The starting design is an antibody Fv modelled against Butyrophilin-like protein 1 from Cricetulus griseus, where it lies across several strands and their neighbouring loops.

Target: MHIRWYRARLTPAVLVFHDGQEQGDVQMPEYRGRTRLVRDAIATGDVTLQIQQVQASDDGLYHCQVTHGFTSQEAVIELCVKGM

Starting design: VH: QVQLKQSGAELVRPGASVKLSCKASGYTFTSHLLNWLKKRPGQGLEWIARIEPKIDFVYYNENFKDKATLTAEKSSSNVYMQLSSLTSEDSAVYFCARETVVDEDDGPDQLDVWGTGTTVTVSS VL: DIVMTQSQKFMSTSGGDRVSITCKTSQNIYNYLAWFQQKPGQSPKLLIYSASNRNTGVSDRFTGSGSGTEFIFTISYAQSEDLADYFCHQNFLSPLTFGAGTKLELK

Co-folded model of the target and the binder:
Amino acid sequence: MHIRWYRARLTPAVLVFHDGQEQGDVQMPEYRGRTRLVRDAIATGDVTLQIQQVQASDDGLYHCQVTHGFTSQEAVIELCVKGM
Amino acid sequence: QVQLKQSGAELVRPGASVKLSCKASGYTFTSHLLNWLKKRPGQGLEWIARIEPKIDFVYYNENFKDKATLTAEKSSSNVYMQLSSLTSEDSAVYFCARETVVDEDDGPDQLDVWGTGTTVTVSS
Amino acid sequence: DIVMTQSQKFMSTSGGDRVSITCKTSQNIYNYLAWFQQKPGQSPKLLIYSASNRNTGVSDRFTGSGSGTEFIFTISYAQSEDLADYFCHQNFLSPLTFGAGTKLELK
């Protein structure tokens, strides 16, 4: 199971989860310590990203790419930050 | 200068496998993603897969998951693509291309650096 | 998969004229669209990225416009070195997809 949350670029990412571990060395510094992958959703097949202490720079599109074996799926979510 | 050097043309029989190479130079190999693409006459380019060498992970197009296997050799800055169970539908020119930051302020990386292509011909 | 449609396979020019190529997408891709030029026996060359931005070294005769699901590539006055295949590309969602191309030919 490989999960990547990213903005415009695949790397550095908002959050990368691979083989049960988060991959901090490919994560954007501005997201370190502020992101969490919801583990209960992983068990049910749903993937949820939590962003703590949302900032104006967090506004915009987020891509979620999930890879299981050779099969990948991707969705895009828009985060709207108030005052934008 | 940033370059992607691809291996030479291949003439192969149906049912065989072939391994194509793409050697990167002029940049830090693990800092960029590399892509493989297929071009047949009269058709648009088809994206096969991309590899992220830093974490040794490959993102496959589902249509190619049973056809193509990408690997990286960091010590030589090579990316390889193996094509298996070849048929005439696999006859094409195959390109490798690097994702490049073309404008630091302007969104996604772009396919700006391309290899010269490798022609694969599957003879009946 | 996001389908990229270039409705014209061929376009003709007598030189010096304005040429426009349309790319339509099967869903909103915002501005995640690029235009490439490819000449026979050569690799694709990136001309326009993010719908309207010219890549370094690309002539200002080439422009891109549009957003969402409809994009236009324009050559303001076509020259003989512009005879090539032109195709659109989206990098919004995997799998990455490409238009089938429009070949610019002499009349």

Nothing here is measured: the structures are computed, and each effect on binding reflects a prediction model's assessment of the interface. Binder residues carry H: for the heavy chain or L: for the light chain, while target residues have no prefix. Numbering is sequential along each chain.

In the heavy chain's second loop, H:E52 forms a salt bridge with R4, H:Y59 hydrogen-bonds to the same arginine, and H:R50 rests against L10. The third loop gathers around A8 and R9, with H:D109 pairing with the arginine's charge. On the light side, L:Y30 meets L61, L:F92 lies against H63 and V76, and L:S94 hydrogen-bonds to E74. Each mutant is built from, and compared with, the best design so far, called the baseline.

## Mutant 1

What happens with H:D103E and H:G107Y together?

Prediction: Computed binding stays about level. Both original residues make backbone hydrogen bonds with R9. The new glutamate has no lasting contact, and the tyrosine only brushes A8 and R9, so those bonds appear dispensable or compensated. The baseline stands.

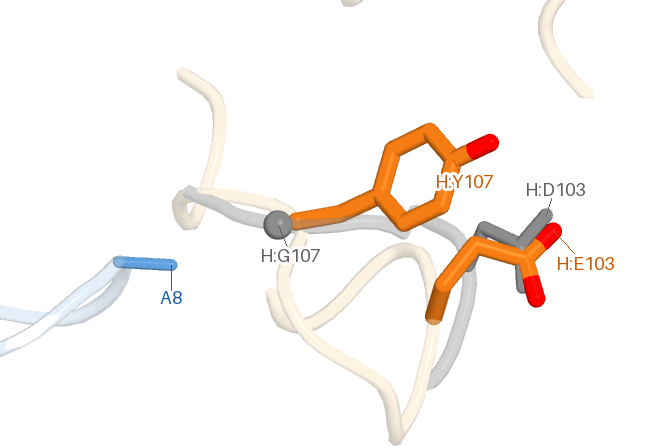
H:G107Y and H:D103E with target A8, showing old side chains in gray, new ones in orange and the target in blue. Only one of the repeated predictions is pictured each time, with dashes for its possible hydrogen bonds; the discussion ignores those that don't recur across predictions.

## Mutant 2

How does pairing H:D109H with L:F92G fare?

Prediction: Computed binding goes down sharply. The mutant cannot be placed reliably, leaving only the old contacts as clues. Histidine removes the negative charge that paired with R9, and glycine removes the ring against H63 and V76. Either loss could be responsible, and neither swap is kept.

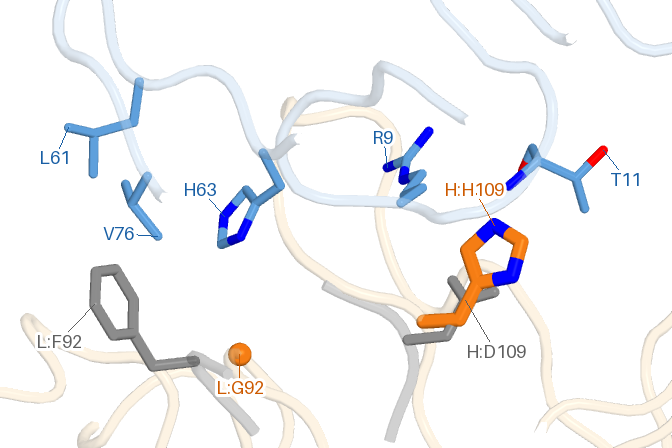
L:F92G and H:D109H with target R9, T11, L61, H63 and V76.

## Mutant 3

What does H:D105E do alone?

Prediction: There is little change in computed binding. The aspartate has no stable partner, whereas the longer glutamate makes a backbone hydrogen bond with R9. The added bond brings no evident advantage, and the starting design remains the baseline.

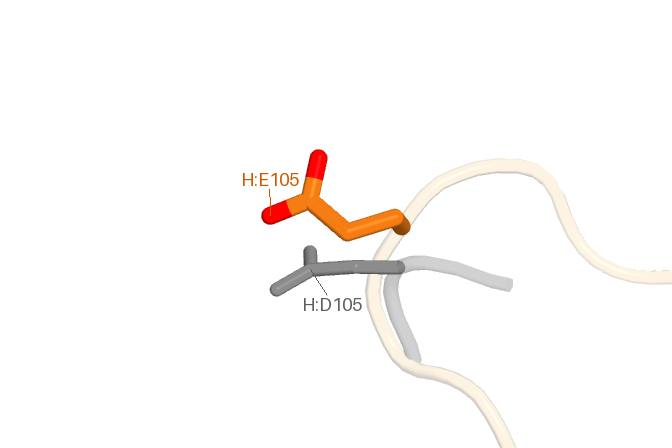
H:D105E, with no target residue near enough to draw.

## Mutant 4

What follows from H:Y59S?

Prediction: Computed binding goes up. Tyrosine's hydrogen bond to R4 and packing against Q65 give way to a serine that just grazes Q65 and S72. Meanwhile, H:I55 gains packing and a backbone hydrogen bond with H18. Removing the bulky ring may let the loop settle more favorably. This mutant becomes the baseline.

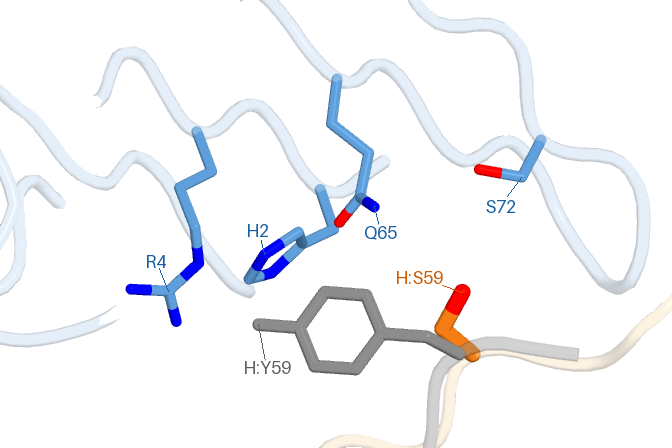
H:Y59S with target H2, R4, Q65 and S72.

## Mutant 5

How does the design respond to H:D112A?

Prediction: Computed binding holds roughly steady. Neither aspartate nor alanine keeps contact with the target. Elsewhere, H:Y60 loses its packing against F70 at no apparent cost. The swap is set aside.

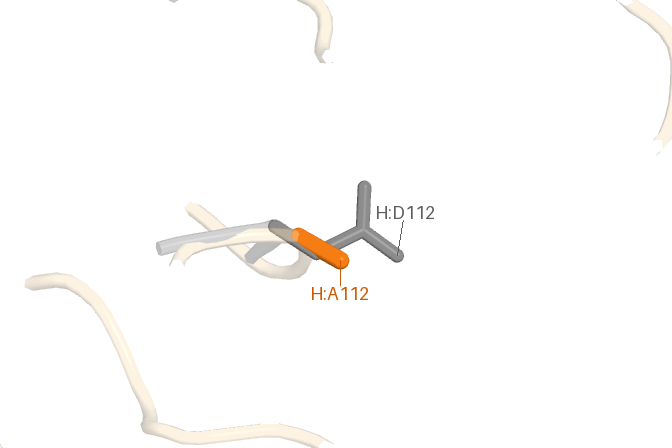
H:D112A, with no target residue within drawing range.

## Mutant 6

What comes of combining H:E52F and H:V101E?

Prediction: Computed binding goes far down, and no dependable pose emerges. Phenylalanine cannot replace the salt bridge from H:E52 to R4, while glutamate puts a charge where valine lay against R9. An acid near arginine might look attractive, but its effect cannot be separated here. Both swaps are dropped.

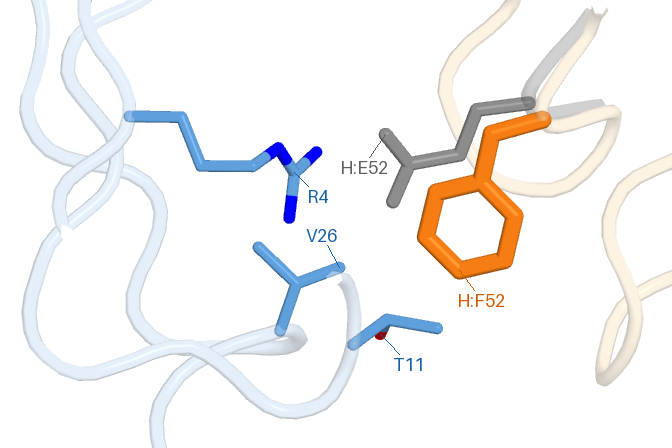
H:E52F laid onto the baseline's pose, with target R4, T11 and V26.

## Mutant 7

What about H:S59Y with H:P108A?

Prediction: Computed binding goes down. Tyrosine hydrogen-bonds to H2 and R4 and lies against H2 and Q65, but H:I55 loses its hold on H18. Alanine only skims A8, where proline packed, and the H:D109 salt bridge to R9 disappears. The result fits the earlier preference for serine, though alanine may contribute. The baseline is unchanged.

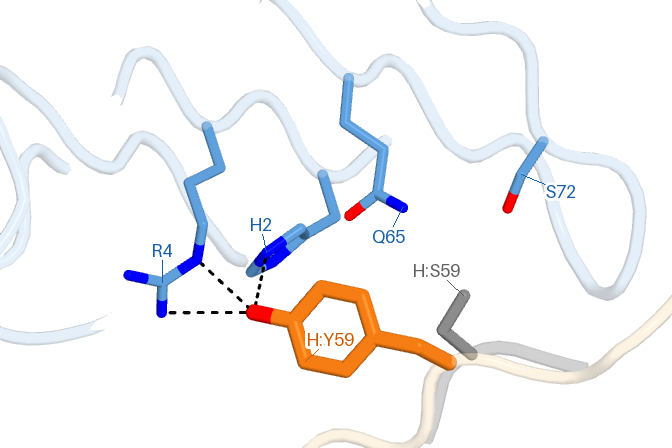
H:S59Y with target H2, R4, Q65 and S72.

## Mutant 8

Where do H:D103F and H:G107Q lead?

Prediction: They leave computed binding much as it was. Phenylalanine loses the aspartate's backbone hydrogen bond with R9 and finds no regular partner. Glutamine preserves the one glycine made, as is possible when a bond uses main-chain atoms. Both positions seem tolerant, but neither swap is adopted.

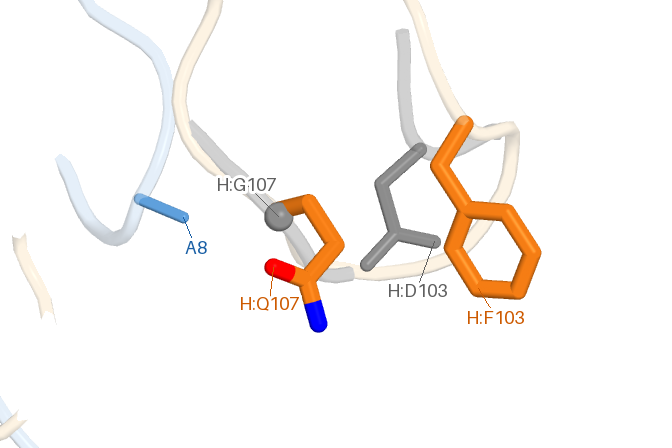
H:G107Q and H:D103F with target A8.

## Mutant 9

What is the effect of H:R50S plus L:Y32W?

Prediction: Computed binding goes down steeply, with no trustworthy pose to inspect. Serine lacks the reach of the arginine that rested against L10. Tryptophan adds bulk where tyrosine lightly touched A8 and H63. Lost packing and crowding are both plausible causes, and the pair is discarded.

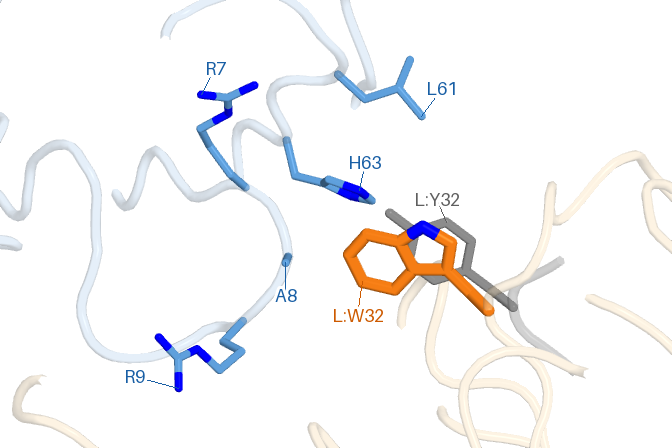
L:Y32W with target R7, A8, R9, L61 and H63.

## Mutant 10

How do H:E52D and H:D103I play out?

Prediction: Computed binding goes down. Aspartate still forms the salt bridge with R4, while isoleucine gives up the backbone hydrogen bond with R9. Earlier mutants tolerated losing that bond, so suspicion falls on the shorter acid, which may reach R4 less comfortably. The pair does not prove this, and the baseline stays.

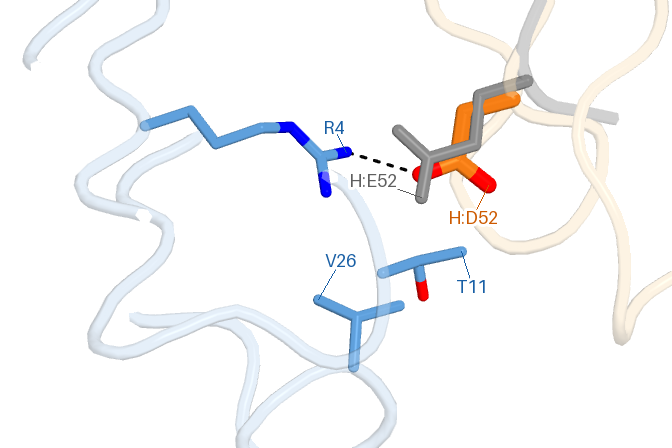
H:E52D with target R4, T11 and V26.

## Mutant 11

What if H:E52S accompanies H:E104H?

Prediction: Computed binding goes down by a wide margin, and the pose is uncertain. H:E104 has no persistent contact in the baseline, which makes removal of the H:E52 salt bridge to R4 the likelier cause. An indirect effect of the histidine remains possible. Neither swap goes forward.

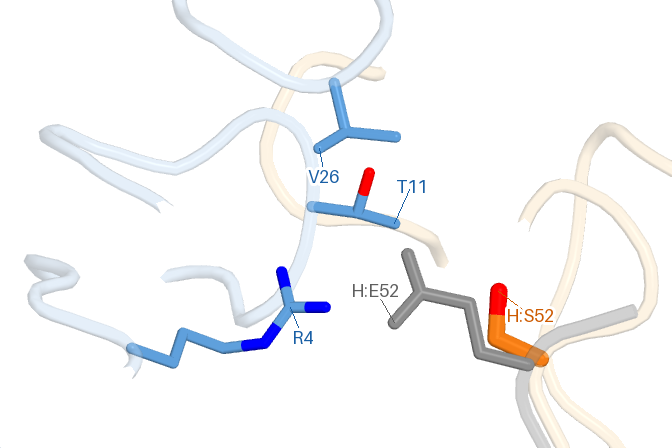
H:E52S laid onto the baseline's pose, with target R4, T11 and V26.

## Mutant 12

What do H:E99N and H:G107S do together?

Prediction: With this pair, computed binding goes up. Asparagine grazes L10 as glutamate did, and serine retains the backbone hydrogen bond with R9. The new contact is elsewhere, a hydrogen bond from H:S59 to Q65. A subtle repositioning is possible, but the local contacts do not explain the gain. Both swaps enter the baseline.

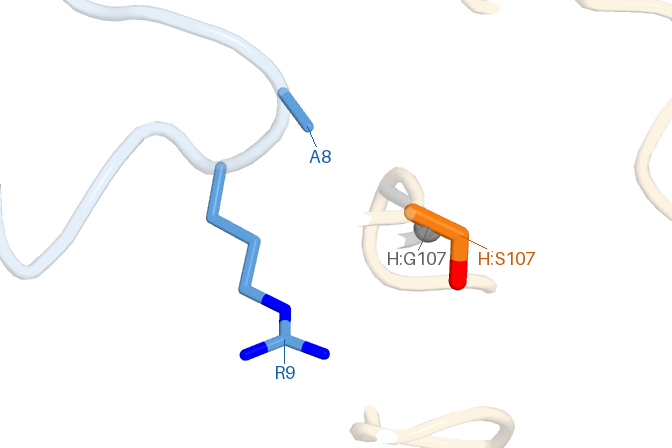
H:G107S with target A8 and R9.

## Mutant 13

How does L:Y30L fare alongside L:P95K?

Prediction: Computed binding goes up. Leucine makes less contact with L61 than tyrosine did, and L:L93 leaves V76. However, lysine just reaches E74, where proline had no steady partner, and L:S94 gains a hydrogen bond to Q65. A complementary charge or a freer backbone may outweigh the lost packing. Both swaps are carried forward.

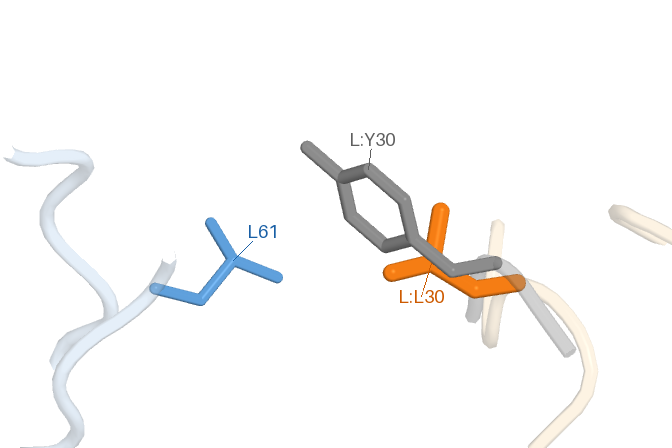
L:Y30L with target L61.

## Mutant 14

What results from L:F92N and L:L93A?

Prediction: Computed binding goes down heavily. Phenylalanine's packing against H63 and V76 and its backbone hydrogen bond with H63 dwindle to a faint touch on H63. Alanine only brushes Y6 and E74, whereas leucine rested against E74. These strands probably favor more hydrophobic coverage than the smaller pair provides. The baseline keeps both larger residues.

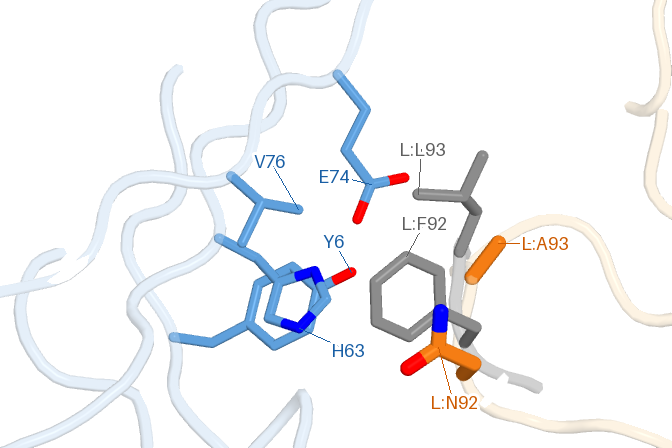
L:F92N and L:L93A with target Y6, H63, E74 and V76.

## Mutant 15

What happens when H:D105E joins L:L30Y?

Prediction: The combination sends computed binding up. Tyrosine restores packing against L61, glutamate skims R9 just as aspartate did, and H:P108 gains packing against A8. Since H:D105E alone was neutral earlier, the broad ring is the more plausible contributor, although the background has changed. This becomes the baseline.

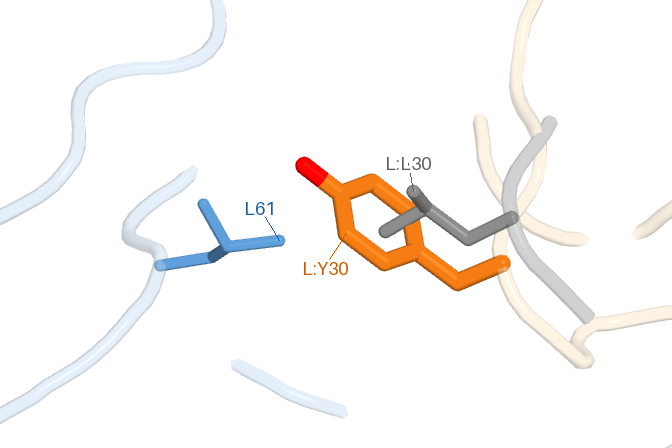
L:L30Y with target L61.

## Mutant 16

What does H:P108A do on its own?

Prediction: Computed binding hardly moves. Proline's packing against A8 becomes light contact with A8 and R9, so its ring appears unnecessary here. This also points toward tyrosine as the liability in mutant 7. Proline stays in the baseline.

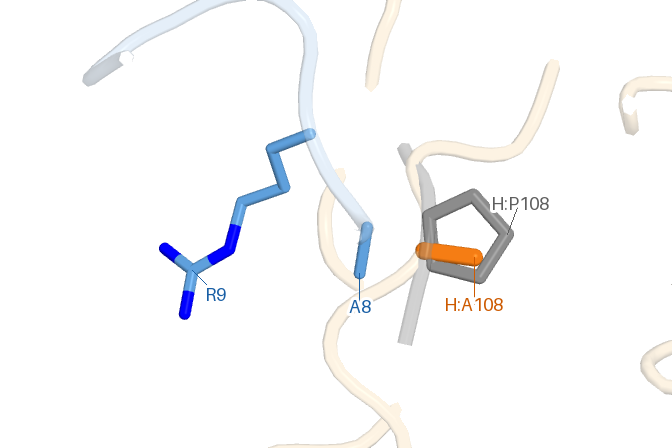
H:P108A with target A8 and R9.

## Mutant 17

How does the design take H:D56E with H:P108L?

Prediction: Computed binding goes down. Glutamate loses aspartate's slight contact with H18, while leucine still lies against A8. H:D109 trades its R9 salt bridge for a hydrogen bond to the L10 backbone, and H:D103 loses its backbone bond with R9. The larger leucine may displace the loop, though neither swap is isolated. Both are left out.

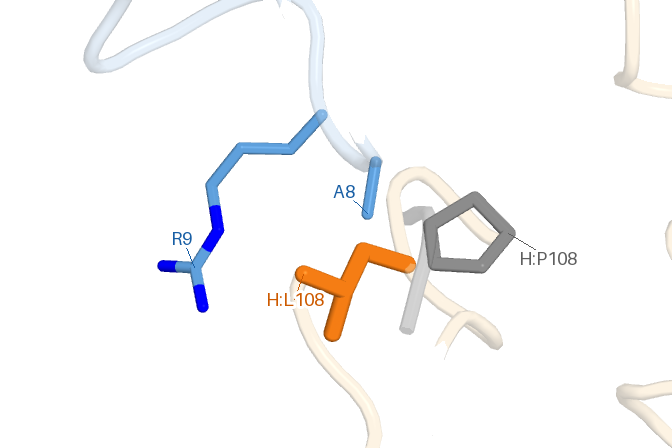
H:P108L with target A8 and R9.

## The resulting design

Mutant 15 is the best overall, with computed binding far above the start. It carries H:Y59S, H:E99N, H:D105E, H:G107S and L:P95K, and its predicted interface is confident.

Final design: VH: QVQLKQSGAELVRPGASVKLSCKASGYTFTSHLLNWLKKRPGQGLEWIARIEPKIDFVSYNENFKDKATLTAEKSSSNVYMQLSSLTSEDSAVYFCARNTVVDEEDSPDQLDVWGTGTTVTVSS VL: DIVMTQSQKFMSTSGGDRVSITCKTSQNIYNYLAWFQQKPGQSPKLLIYSASNRNTGVSDRFTGSGSGTEFIFTISYAQSEDLADYFCHQNFLSKLTFGAGTKLELK

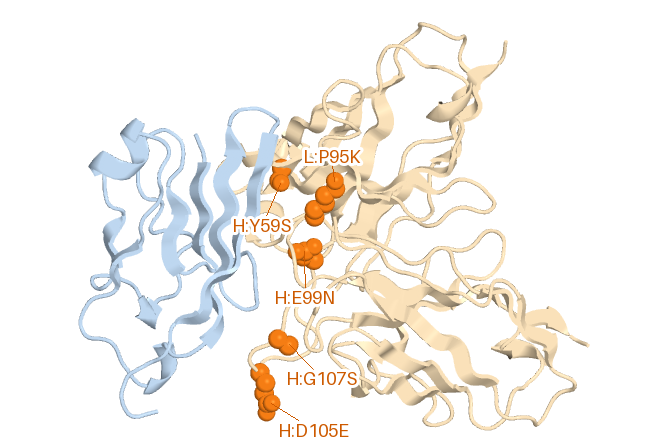
The whole final complex, with the target pale blue, the binder pale orange and side chains that differ from the start as orange spheres.

## What this target wants

The predictions favor acids facing the target's two interface arginines: glutamate at H:52 for R4 and aspartate at H:109 for R9. Computed binding goes down in every mutant that replaces H:E52 or loses the H:D109 salt bridge. They also favor broad side chains over the strands, with L:Y30 against L61, L:F92 across L61, H63 and V76, and L:L93 beside E74, plus the long H:R50 against L10. These preferences are inferred from paired swaps.

The clearest single preference is for small serine over tyrosine at H:59, accompanied by contact between H:I55 and H18. Near E74, the favored design combines hydrogen bonds from L:S94 with lysine at L:95. Neutral, polar H:N99 and H:S107 are favored as a pair, while H:103, H:105, H:107 and H:112 show room for variation.

The predictions argue against shortening or removing the acid at H:52, shrinking L:F92 and L:L93 together, and possibly adding bulk at H:108 or L:32. Extra contacts at one residue are a poor guide unless the surrounding interface holds as well.